# Nanobody design against a haloarchaeal HalX domain-containing protein

The target was a HalX domain-containing protein from Halobacteria, possibly one domain of a longer protein. The binder was a nanobody, a single antibody domain that reaches its target mainly through three loops, CDR1, CDR2 and CDR3. Numbering is sequential along each chain shown.

Target: MLFDEVTDLIDDHSRDELESQLTELRDEQEELAAGYDVESLDEFREQLAEENFSAAELRERRNVIATWEAINTELGLVKHALQLYDDVVELSSPRTDSHSTLA

Starting nanobody: DVQLVESGGGLVQPGGSLRLSCAASGRTFSYFAMGWFRQAPGKAREFVVAITRRGRTYDAVSLEGRFTISRDNAKNTVYLQINSLRPEDTAVYYCASGVWRDLLRSSEGGDVFYWGQGTLVTVSS

Here is the predicted structure of the unmutated complex.
């Protein structure tokens, strides 16, 4: 379940470390996209459907897809961990916000 | 085809050092994590060390301090420095490429993209 993986990230990392990982993962996505002259994994998959690639190139591109999918999955987990991280911090510091004086 | 070619294996004395190289063909080397595995006679292949594309390293706890991985993305090459060699380090050493999480979890090479042919290291007096 994604919840266990997200809570493991929060337990193992500071907020600053997770933000650094988010930047690194986005940079990796951009490097892959630039290396293959595409804007996204979906566009990369569309190129794979072309019949002019050799068997060796198709194999390498499938490995790149696997790498790109792992990056996308990790990026999603890190985003969720950052979202949940803030919620935990807010629950531990309720006395300092103007909304606590609502009524 | 992507090929991984190990070199640098051979016969060394206990206490010695050895540096293995793994040359990769193709232009996709810099996108993948790389690792070293070894297989001693009569044993399963086991994880030794891995390095991410950005240079973070992970090593097997039982080998702490004696095995160092590095990579040179400009040369498409990964290195393994082995220090303080012991007879139990005798094994065939394999270079591998893959997704970094899969390398760390694969003792027998599930989800590894490519394996090298291996290079034999023999530690004997």
């Amino acid at each position: 379940m994604l919840f266990d993986e997200v809570t493991d990230l929060i337990d193992d990392h500071s907020r600053d470390e997770l933000e650094s990982q988010l930047t690194e993962l986005r940079d990796e996505q951009e490097e892959l996209a630039a290396g293959y002259d595409v804007e996204s994994l979906d566009e990369f998959r569309e190129q794979l459907a072309e019949e002019n690639f050799s068997a060796a190139e198709l194999r390498e591109r499938r490995n790149v897809i696997a790498t790109w999918e792992a990056i996308n999955t990790e990026l999603g987990l890190v985003k969720h961990a950052l979202q949940l991280y803030d919620d935990v911090v807010e629950l531990s510091s309720p006395r300092t916000d103007s909304h606590s004086t609502l009524a | 085809d992507v090929q991984l070619v190990e070199s640098g294996g051979g016969l060394v004395q206990p206490g010695g050092s050895l540096r293995l190289s793994c040359a990769a063909s193709g232009r996709t080397f810099s996108y993948f994590a790389m690792g070293w595995f070894r297989q001693a006679p009569g044993k399963a292949r086991e994880f030794v060390v891995a390095i991410t594309r950005r240079g973070r390293t992970y090593d097997a706890v039982s080998l702490e301090g004696r095995f160092t991985i590095s990579r040179d993305n400009a040369k498409n090459t990964v290195y393994l420095q082995i220090n303080s060699l012991r007879p139990e380090d005798t094994a065939v050493y394999y270079c591998a490429s893959g997704v970094w999480r899969d390398l760390l979890r694969s003792s027998e090479g599930g989800d590894v993209f490519y394996w090298g042919q291996g290079t034999l290291v023999t530690v004997s007096s």

The starting design sat across helices of the target, on a surface that mixed acidic residues with small and greasy ones. From CDR1, the binder's Tyr31 lay against the target's Leu32 and Tyr36, and Phe32 against Asn63 and Val64. From CDR2, Arg53 and Arg54 both paired with the target's Glu31 and rested on Glu28, while Arg56 paired with Glu24. From CDR3, Val99 and Phe113 covered Ala66, Arg101 paired with Glu74, and Tyr114 lay on Arg59. Framework residue Asp1 also paired with Arg59.

The structures and effects below all come from a structure prediction model's scoring of the interface, and no experiment has confirmed them.

## Step 1: tryptophan in place of Arg53, phenylalanine in place of Val99, arginine in place of Trp100

In the starting design, Arg53 paired with the target's Glu31, Val99 sat on Ala66, and Trp100 only grazed Glu74. Swapped in together, the three substitutions were predicted to impair binding severely. The model gave no trustworthy placement for the new side chains. Two bulky aromatics may have been hard to fit, but the step could not separate the three effects. The parent sequence stayed as it was.

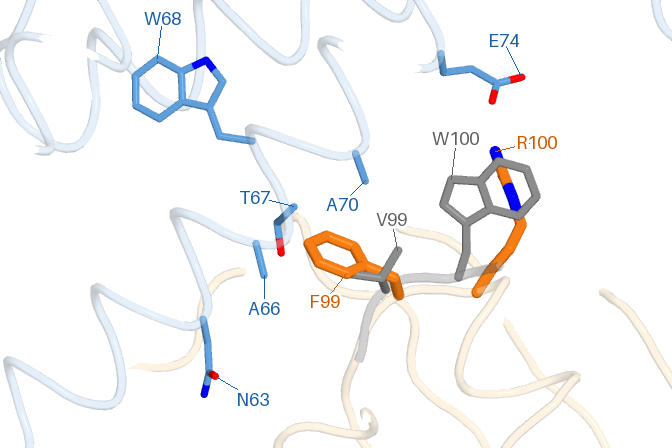
Phenylalanine in place of Val99 and arginine in place of Trp100 (orange, old side chains gray), laid onto the earlier pose near the target's Ala66, Ala70 and Glu74 (blue). The close-ups each come from a single predicted structure, whose polar contacts are dashed; the text follows the consensus of the predictions, so the two can differ.

## Step 2: phenylalanine in place of Asp102

Asp102, in CDR3, had no steady contact with the target. With this substitution, the complex was predicted to form far less readily, and the parent sequence was kept. No reliable contacts could be read for Phe102. Since the old residue touched nothing on the target, the contacts do not explain the loss.

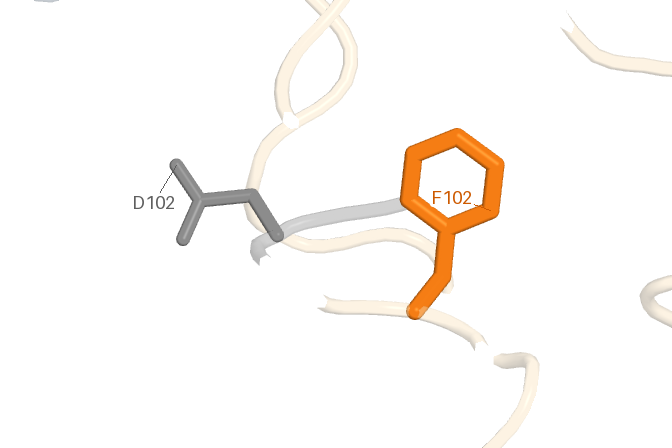
Phenylalanine in place of Asp102, laid onto the earlier pose, with no target residue close enough to be drawn.

## Step 3: asparagine in place of Tyr114

Tyr114, late in CDR3, lay on the target's Arg59 and hydrogen-bonded to Asn63. In the event of this substitution, affinity was expected to stay about where it was. Asn114 kept only a light touch on Asn63, so the tyrosine's broader contact seems to have counted for little here. The parent sequence retained Tyr114.

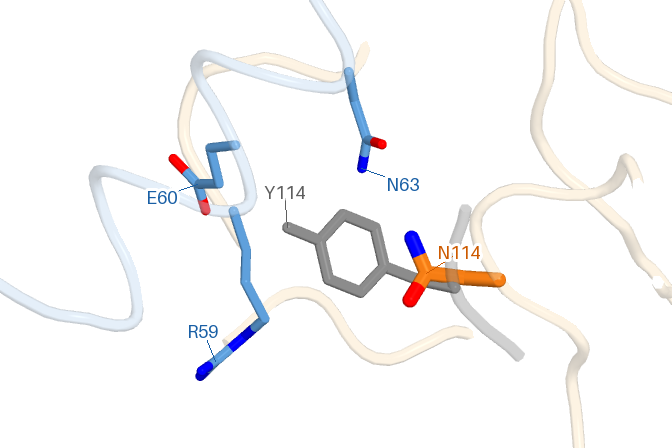
Asparagine in place of Tyr114, near the target's Arg59, Glu60 and Asn63.

## Step 4: leucine in place of Arg101

Arg101, in CDR3, formed a salt bridge with the target's Glu74. Per the model, leucine here probably impaired recognition of the target, and the parent sequence went forward unchanged. The new side chain had no dependable pose. The likely reason is that leucine carries no charge to answer Glu74.

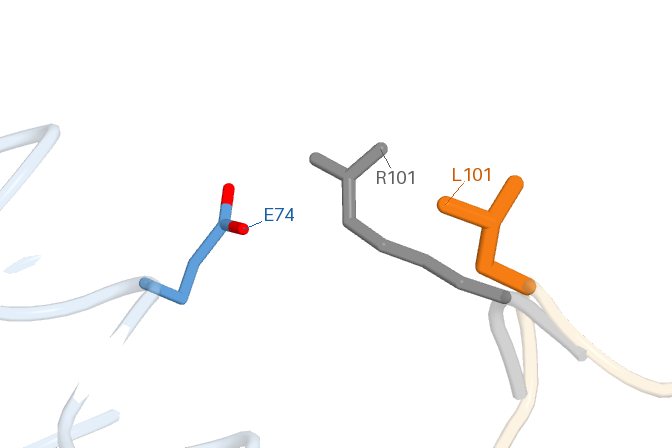
Leucine in place of Arg101, laid onto the earlier pose beside the target's Glu74.

## Step 5: proline in place of Thr28, lysine in place of Tyr31, histidine in place of Arg56

Thr28 brushed the target's Tyr36, Glu60 and Val64, Tyr31 lay on Leu32 and Tyr36, and Arg56 paired with Glu24. With all three substitutions, predicted binding weakened greatly, and none was carried forward. The model was unsure where the new residues would sit. Losing the aromatic ring of Tyr31 may have contributed, but the three changes cannot be told apart.

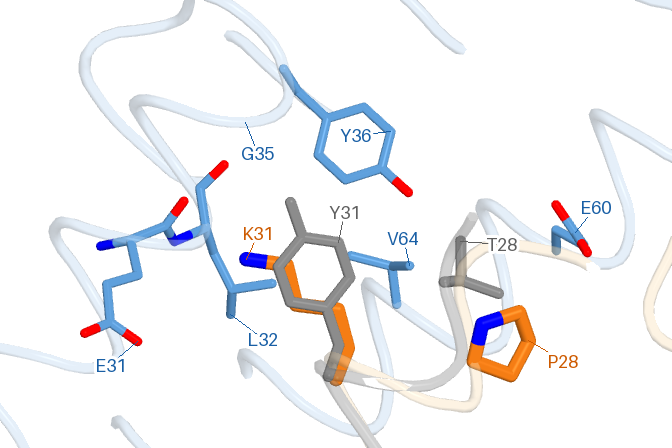
Proline in place of Thr28 and lysine in place of Tyr31, laid onto the earlier pose near the target's Leu32, Tyr36, Glu60 and Val64.

## Step 6: arginine in place of Tyr114

This step returned to Tyr114, which still lay on the target's Arg59 and hydrogen-bonded to Asn63. Swapped into the parent sequence, arginine was predicted to impair binding, and Tyr114 stayed. The contacts of Arg114 were not resolved with confidence. Repulsion between two positive charges, Arg114 and the target's Arg59, is a plausible cause, and it fits the milder result with neutral asparagine.

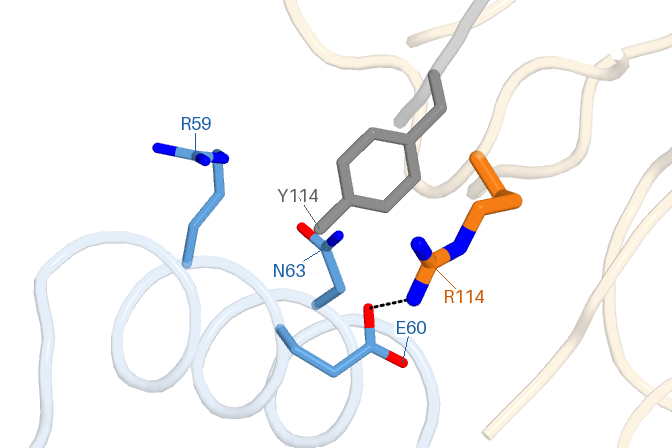
Arginine in place of Tyr114, near the target's Arg59, Glu60 and Asn63.

## Step 7: leucine in place of Phe32

Phe32, in CDR1, lay against the target's Asn63 and Val64. With leucine there, the complex was predicted to form much less readily, so the parent sequence kept its phenylalanine. No firm position emerged for Leu32. Leucine is also greasy, so the loss probably reflects the missing aromatic ring.

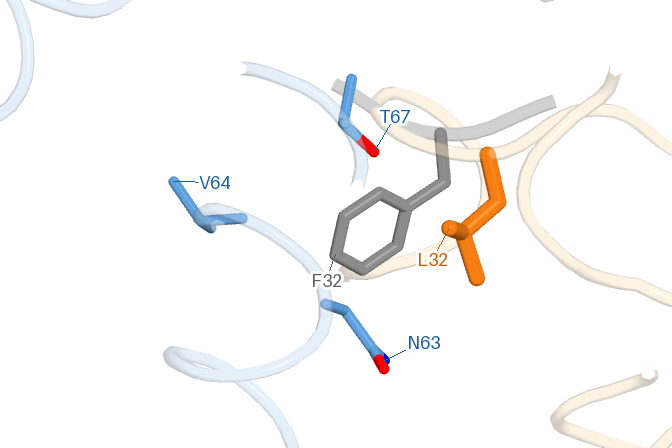
Leucine in place of Phe32, near the target's Asn63, Val64 and Thr67.

## Step 8: tyrosine in place of Arg101

Arg101 was still paired with the target's Glu74. In the event of this substitution, affinity was expected to fall sharply, and the arginine was retained. The pose of Tyr101 was too uncertain to interpret. As with leucine, the side chain had lost the positive charge that faced Glu74, which probably mattered.

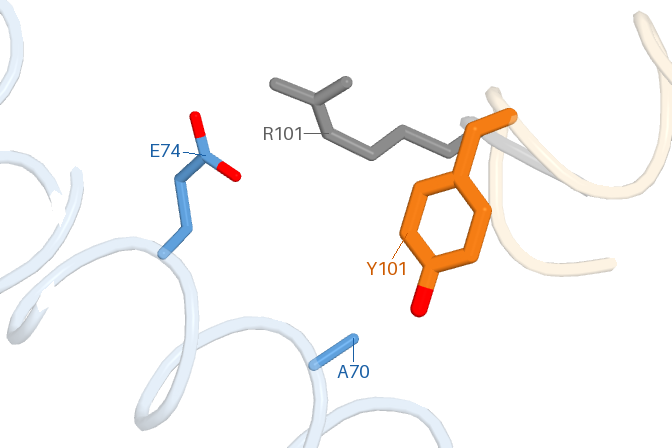
Tyrosine in place of Arg101, laid onto the earlier pose near the target's Ala70 and Glu74.

## Step 9: glutamine in place of Arg53

Arg53, in CDR2, rested on the target's Glu28 and formed a salt bridge with Glu31. Per the model, glutamine probably enhanced recognition of the target by a wide margin, and it became part of the parent sequence. Gln53 still rested on Glu28 but gave up the salt bridge. Elsewhere, Phe32 gained contact with Thr67, and Trp100 with Ala70. Those gains may have helped, though the local contacts alone would not have foretold so large an effect.

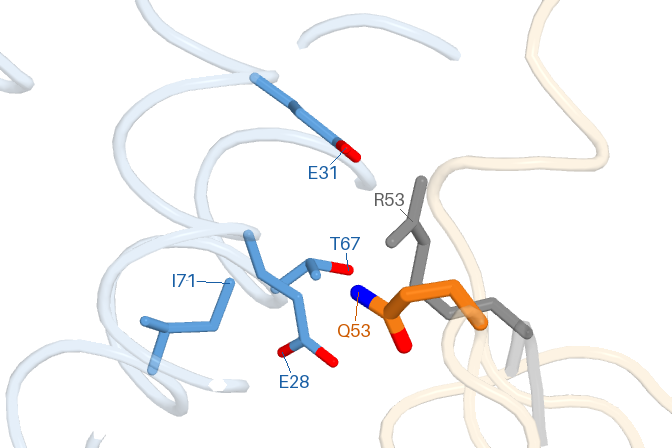
Glutamine in place of Arg53, near the target's Glu28, Glu31, Thr67 and Ile71.

## Step 10: asparagine in place of Phe32

In the new parent sequence, Phe32 touched the target's Asn63, Val64 and Thr67. With asparagine, predicted binding weakened greatly, and the substitution was dropped. Asn32 could not be placed reliably. A small polar side chain is probably a poor replacement for an aromatic ring against Val64.

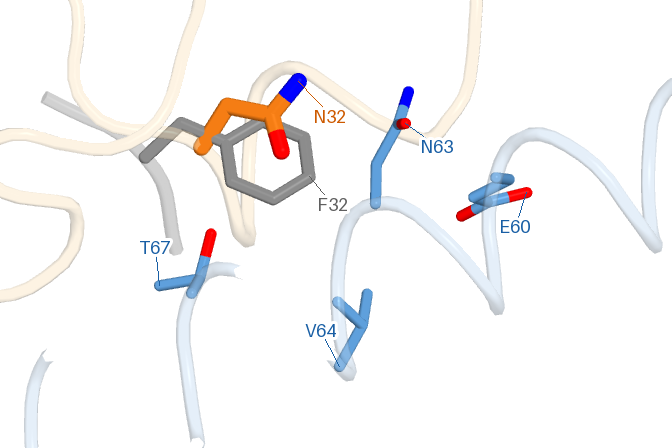
Asparagine in place of Phe32, near the target's Glu60, Asn63, Val64 and Thr67.

## Step 11: lysine in place of Gln53

Gln53 rested on the target's Glu28. Swapped into the parent sequence, lysine was predicted to impair binding severely, and Gln53 remained. The model offered no settled pose for Lys53. Lysine might have been expected to suit nearby acidic residues, so simple charge matching does not explain the result. Like the original arginine, it ranked below neutral glutamine.

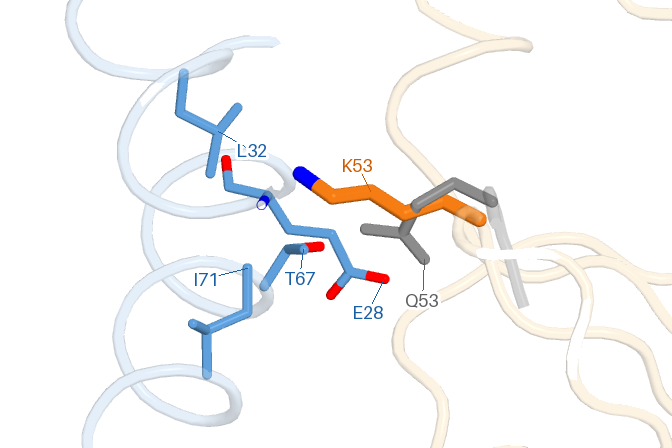
Lysine in place of Gln53, laid onto the earlier pose near the target's Glu28, Leu32, Thr67 and Ile71.

## Step 12: arginine in place of Thr52, asparagine in place of Val99, leucine in place of Arg101

Thr52, in CDR2, only skimmed the target's Glu28, while Val99 sat on Ala66 and Arg101 paired with Glu74. With the three substitutions together, the complex was predicted to form more readily, and all three entered the parent sequence. Arg52 now formed salt bridges with Glu24, Glu28 and Glu74. Asn99 lightly touched Ala66, Thr67 and Ala70, and Leu101 lay on Glu74. Ser30 gained a hydrogen bond to Glu31, whereas Trp100 lost its contacts with Ala70 and Glu74. Arg52 may have made up for the charge lost at position 101, but the step did not isolate any one change.

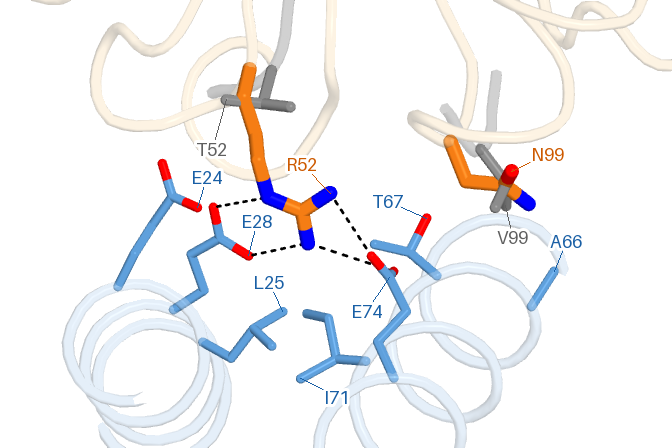
Arginine in place of Thr52 and asparagine in place of Val99, near the target's Glu24, Glu28, Ala66, Thr67 and Glu74.

## Step 13: glutamate in place of Arg54

Arg54, in CDR2, lay against the target's Asp27 and Glu28. In the event of this substitution, affinity was expected to drop steeply, so the parent sequence kept Arg54. Glu54 had no pose worth reading in detail. Placing a negative charge beside two acidic residues probably caused repulsion.

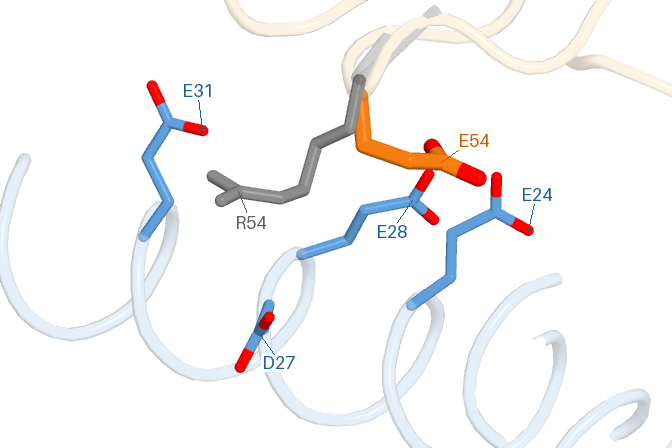
Glutamate in place of Arg54, laid onto the earlier pose near the target's Glu24, Asp27, Glu28 and Glu31.

## Step 14: glutamine in place of Ser30, tryptophan in place of Phe32, tyrosine in place of Gln53

Ser30 hydrogen-bonded to the target's Glu31, Phe32 covered Asn63, Val64 and Thr67, and Gln53 rested on Glu28. Per the model, the combination probably impaired recognition badly, and none of it was kept. The new contacts remained unclear. All three side chains were larger than those they replaced, so crowding is possible, but no single change can be blamed.

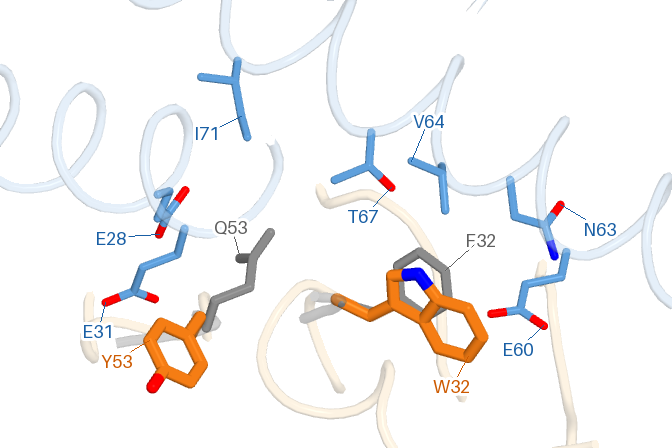
Tryptophan in place of Phe32 and tyrosine in place of Gln53, near the target's Glu28, Asn63, Val64 and Thr67.

## Step 15: glycine in place of Phe32

Phe32 again covered the target's Asn63, Val64 and Thr67. With glycine, predicted binding weakened, and the parent sequence was left alone. Gly32 made no steady contact. Arg27 and Tyr31 picked up contacts with Glu60, but Thr28 lost its own there and Ser30 lost its hydrogen bond to Glu31. The new contacts apparently did not make up for the missing ring.

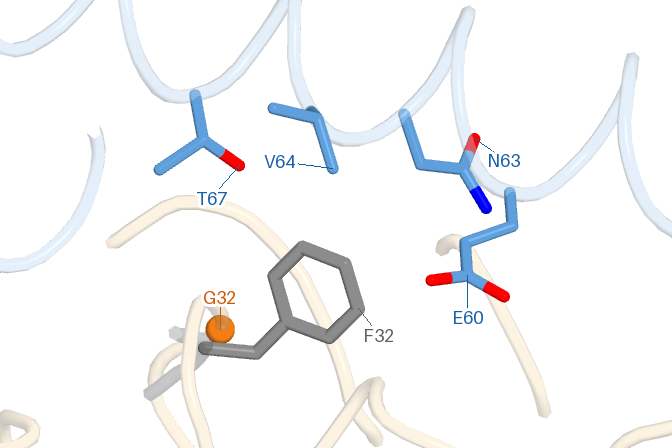
Glycine in place of Phe32, near the target's Glu60, Asn63, Val64 and Thr67.

## Step 16: tyrosine in place of Arg52

Arg52 formed salt bridges with the target's Glu24, Glu28 and Glu74. Swapped into the parent sequence, tyrosine was predicted to impair binding severely, and Arg52 stayed. Tyr52 could not be positioned with confidence. An uncharged ring cannot replace those salt bridges, which is the likely reason for the loss.

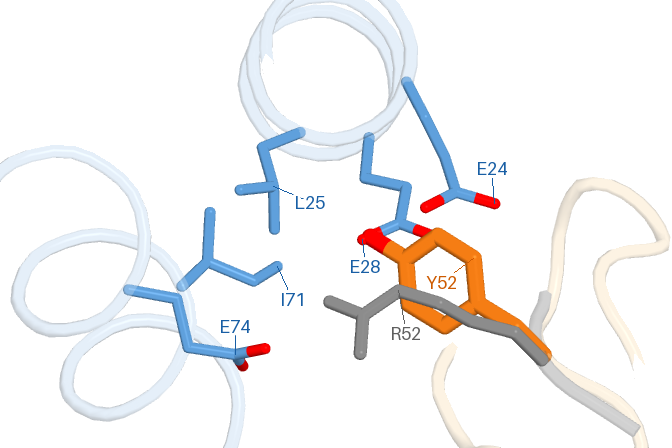
Tyrosine in place of Arg52, laid onto the earlier pose near the target's Glu24, Glu28 and Glu74.

## Step 17: histidine in place of Arg52, methionine in place of Leu101, tyrosine in place of Phe113

Arg52 held the same three glutamates, Leu101 lay on the target's Glu74, and Phe113 covered Asn63 and Ala66. With these substitutions, the complex was predicted to form far less readily, and all three were set aside. Their contacts stayed unresolved. Histidine is usually only weakly charged near neutral pH, so weaker pairing at position 52 may have contributed, alongside unknown effects from the other two.

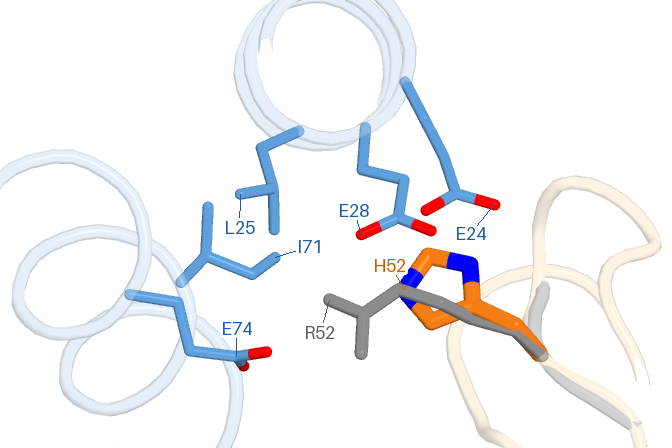
Histidine in place of Arg52, laid onto the earlier pose near the target's Glu24, Glu28 and Glu74.

## Step 18: threonine in place of Arg52, arginine in place of Gly110, glutamine in place of Phe113

Arg52 and Phe113 kept the contacts just described, while Gly110, in CDR3, had no steady one. In the event of this combination, affinity was expected to fall heavily, and the parent sequence did not change. The model left the new side chains without a clear placement. Loss of the charge at position 52 and of the aromatic ring at 113 are both plausible causes, but they were not tested apart.

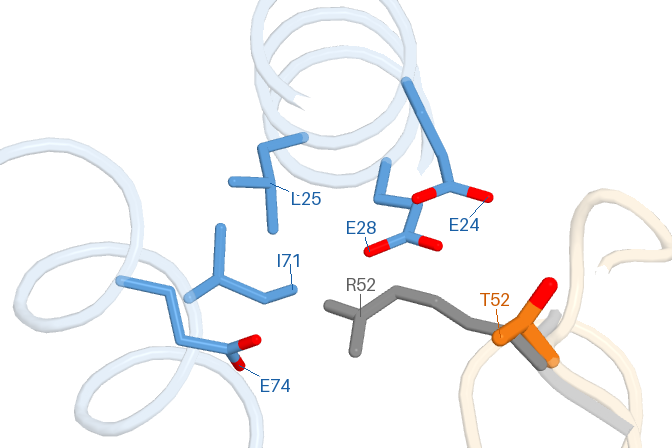
Threonine in place of Arg52, laid onto the earlier pose near the target's Glu24, Glu28 and Glu74.

## Step 19: methionine in place of Arg27

Arg27, at the start of CDR1, had no steady contact with the target. Per the model, methionine probably enhanced recognition, and it joined the parent sequence. Met27 itself only brushed Glu60. Nearby, the backbone of Thr28 gained a hydrogen bond to Glu60, and Phe32 shifted contact from Thr67 to Glu60. These small rearrangements may have helped, but they do not fully explain the gain.

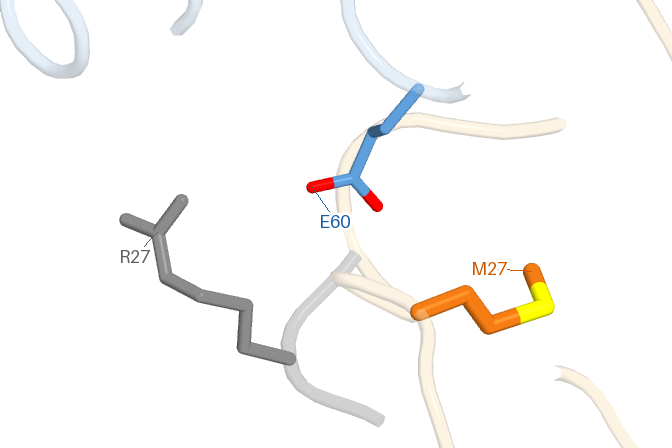
Methionine in place of Arg27, with the old binder laid onto the new pose near the target's Glu60.

## The best design

The best design overall was the parent sequence after the methionine substitution. It carried Met27, Arg52, Gln53, Asn99 and Leu101, and was predicted to bind far better than the starting nanobody.

Final nanobody: DVQLVESGGGLVQPGGSLRLSCAASGMTFSYFAMGWFRQAPGKAREFVVAIRQRGRTYDAVSLEGRFTISRDNAKNTVYLQINSLRPEDTAVYYCASGNWLDLLRSSEGGDVFYWGQGTLVTVSS

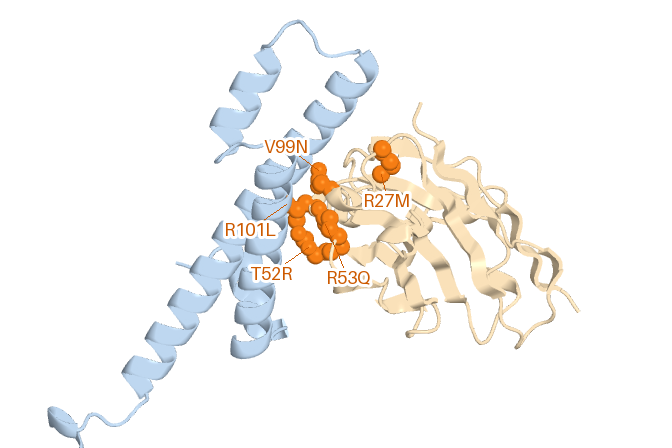
The whole final complex, with the target in pale blue, the binder in pale orange, and the side chains that differ from the start as orange spheres.

## What this target wants from a binder

The predictions favored a positively charged CDR2 set against the target's acidic helices. Arg52 faced Glu24, Glu28 and Glu74, and every replacement tried there ranked far lower, although only tyrosine was tested alone. Arg54 suited Asp27 and Glu28, where glutamate did badly. Arg56 paired with Glu24, but was tested only in a combination. More positive charge was not always better: position 53 favored neutral glutamine over arginine or lysine.

In CDR1, the predictions favored phenylalanine at position 32, against Asn63, Val64 and Glu60. Leucine, asparagine and glycine each lost ground alone, while tryptophan failed only in company. Tyr31 appeared useful against Leu32 and Tyr36, though its own share was never isolated.

In CDR3, what suited position 101 seemed to depend on its surroundings. Leucine did poorly alone in the starting design, yet was part of an improved one once Arg52 reached Glu74. Phe113 covered Asn63 and Ala66, and its replacements failed only in combinations. Position 114 tolerated asparagine but not arginine, so added positive charge near the target's Arg59 is best avoided. Asp102 is best left alone, even though it touched nothing on the target.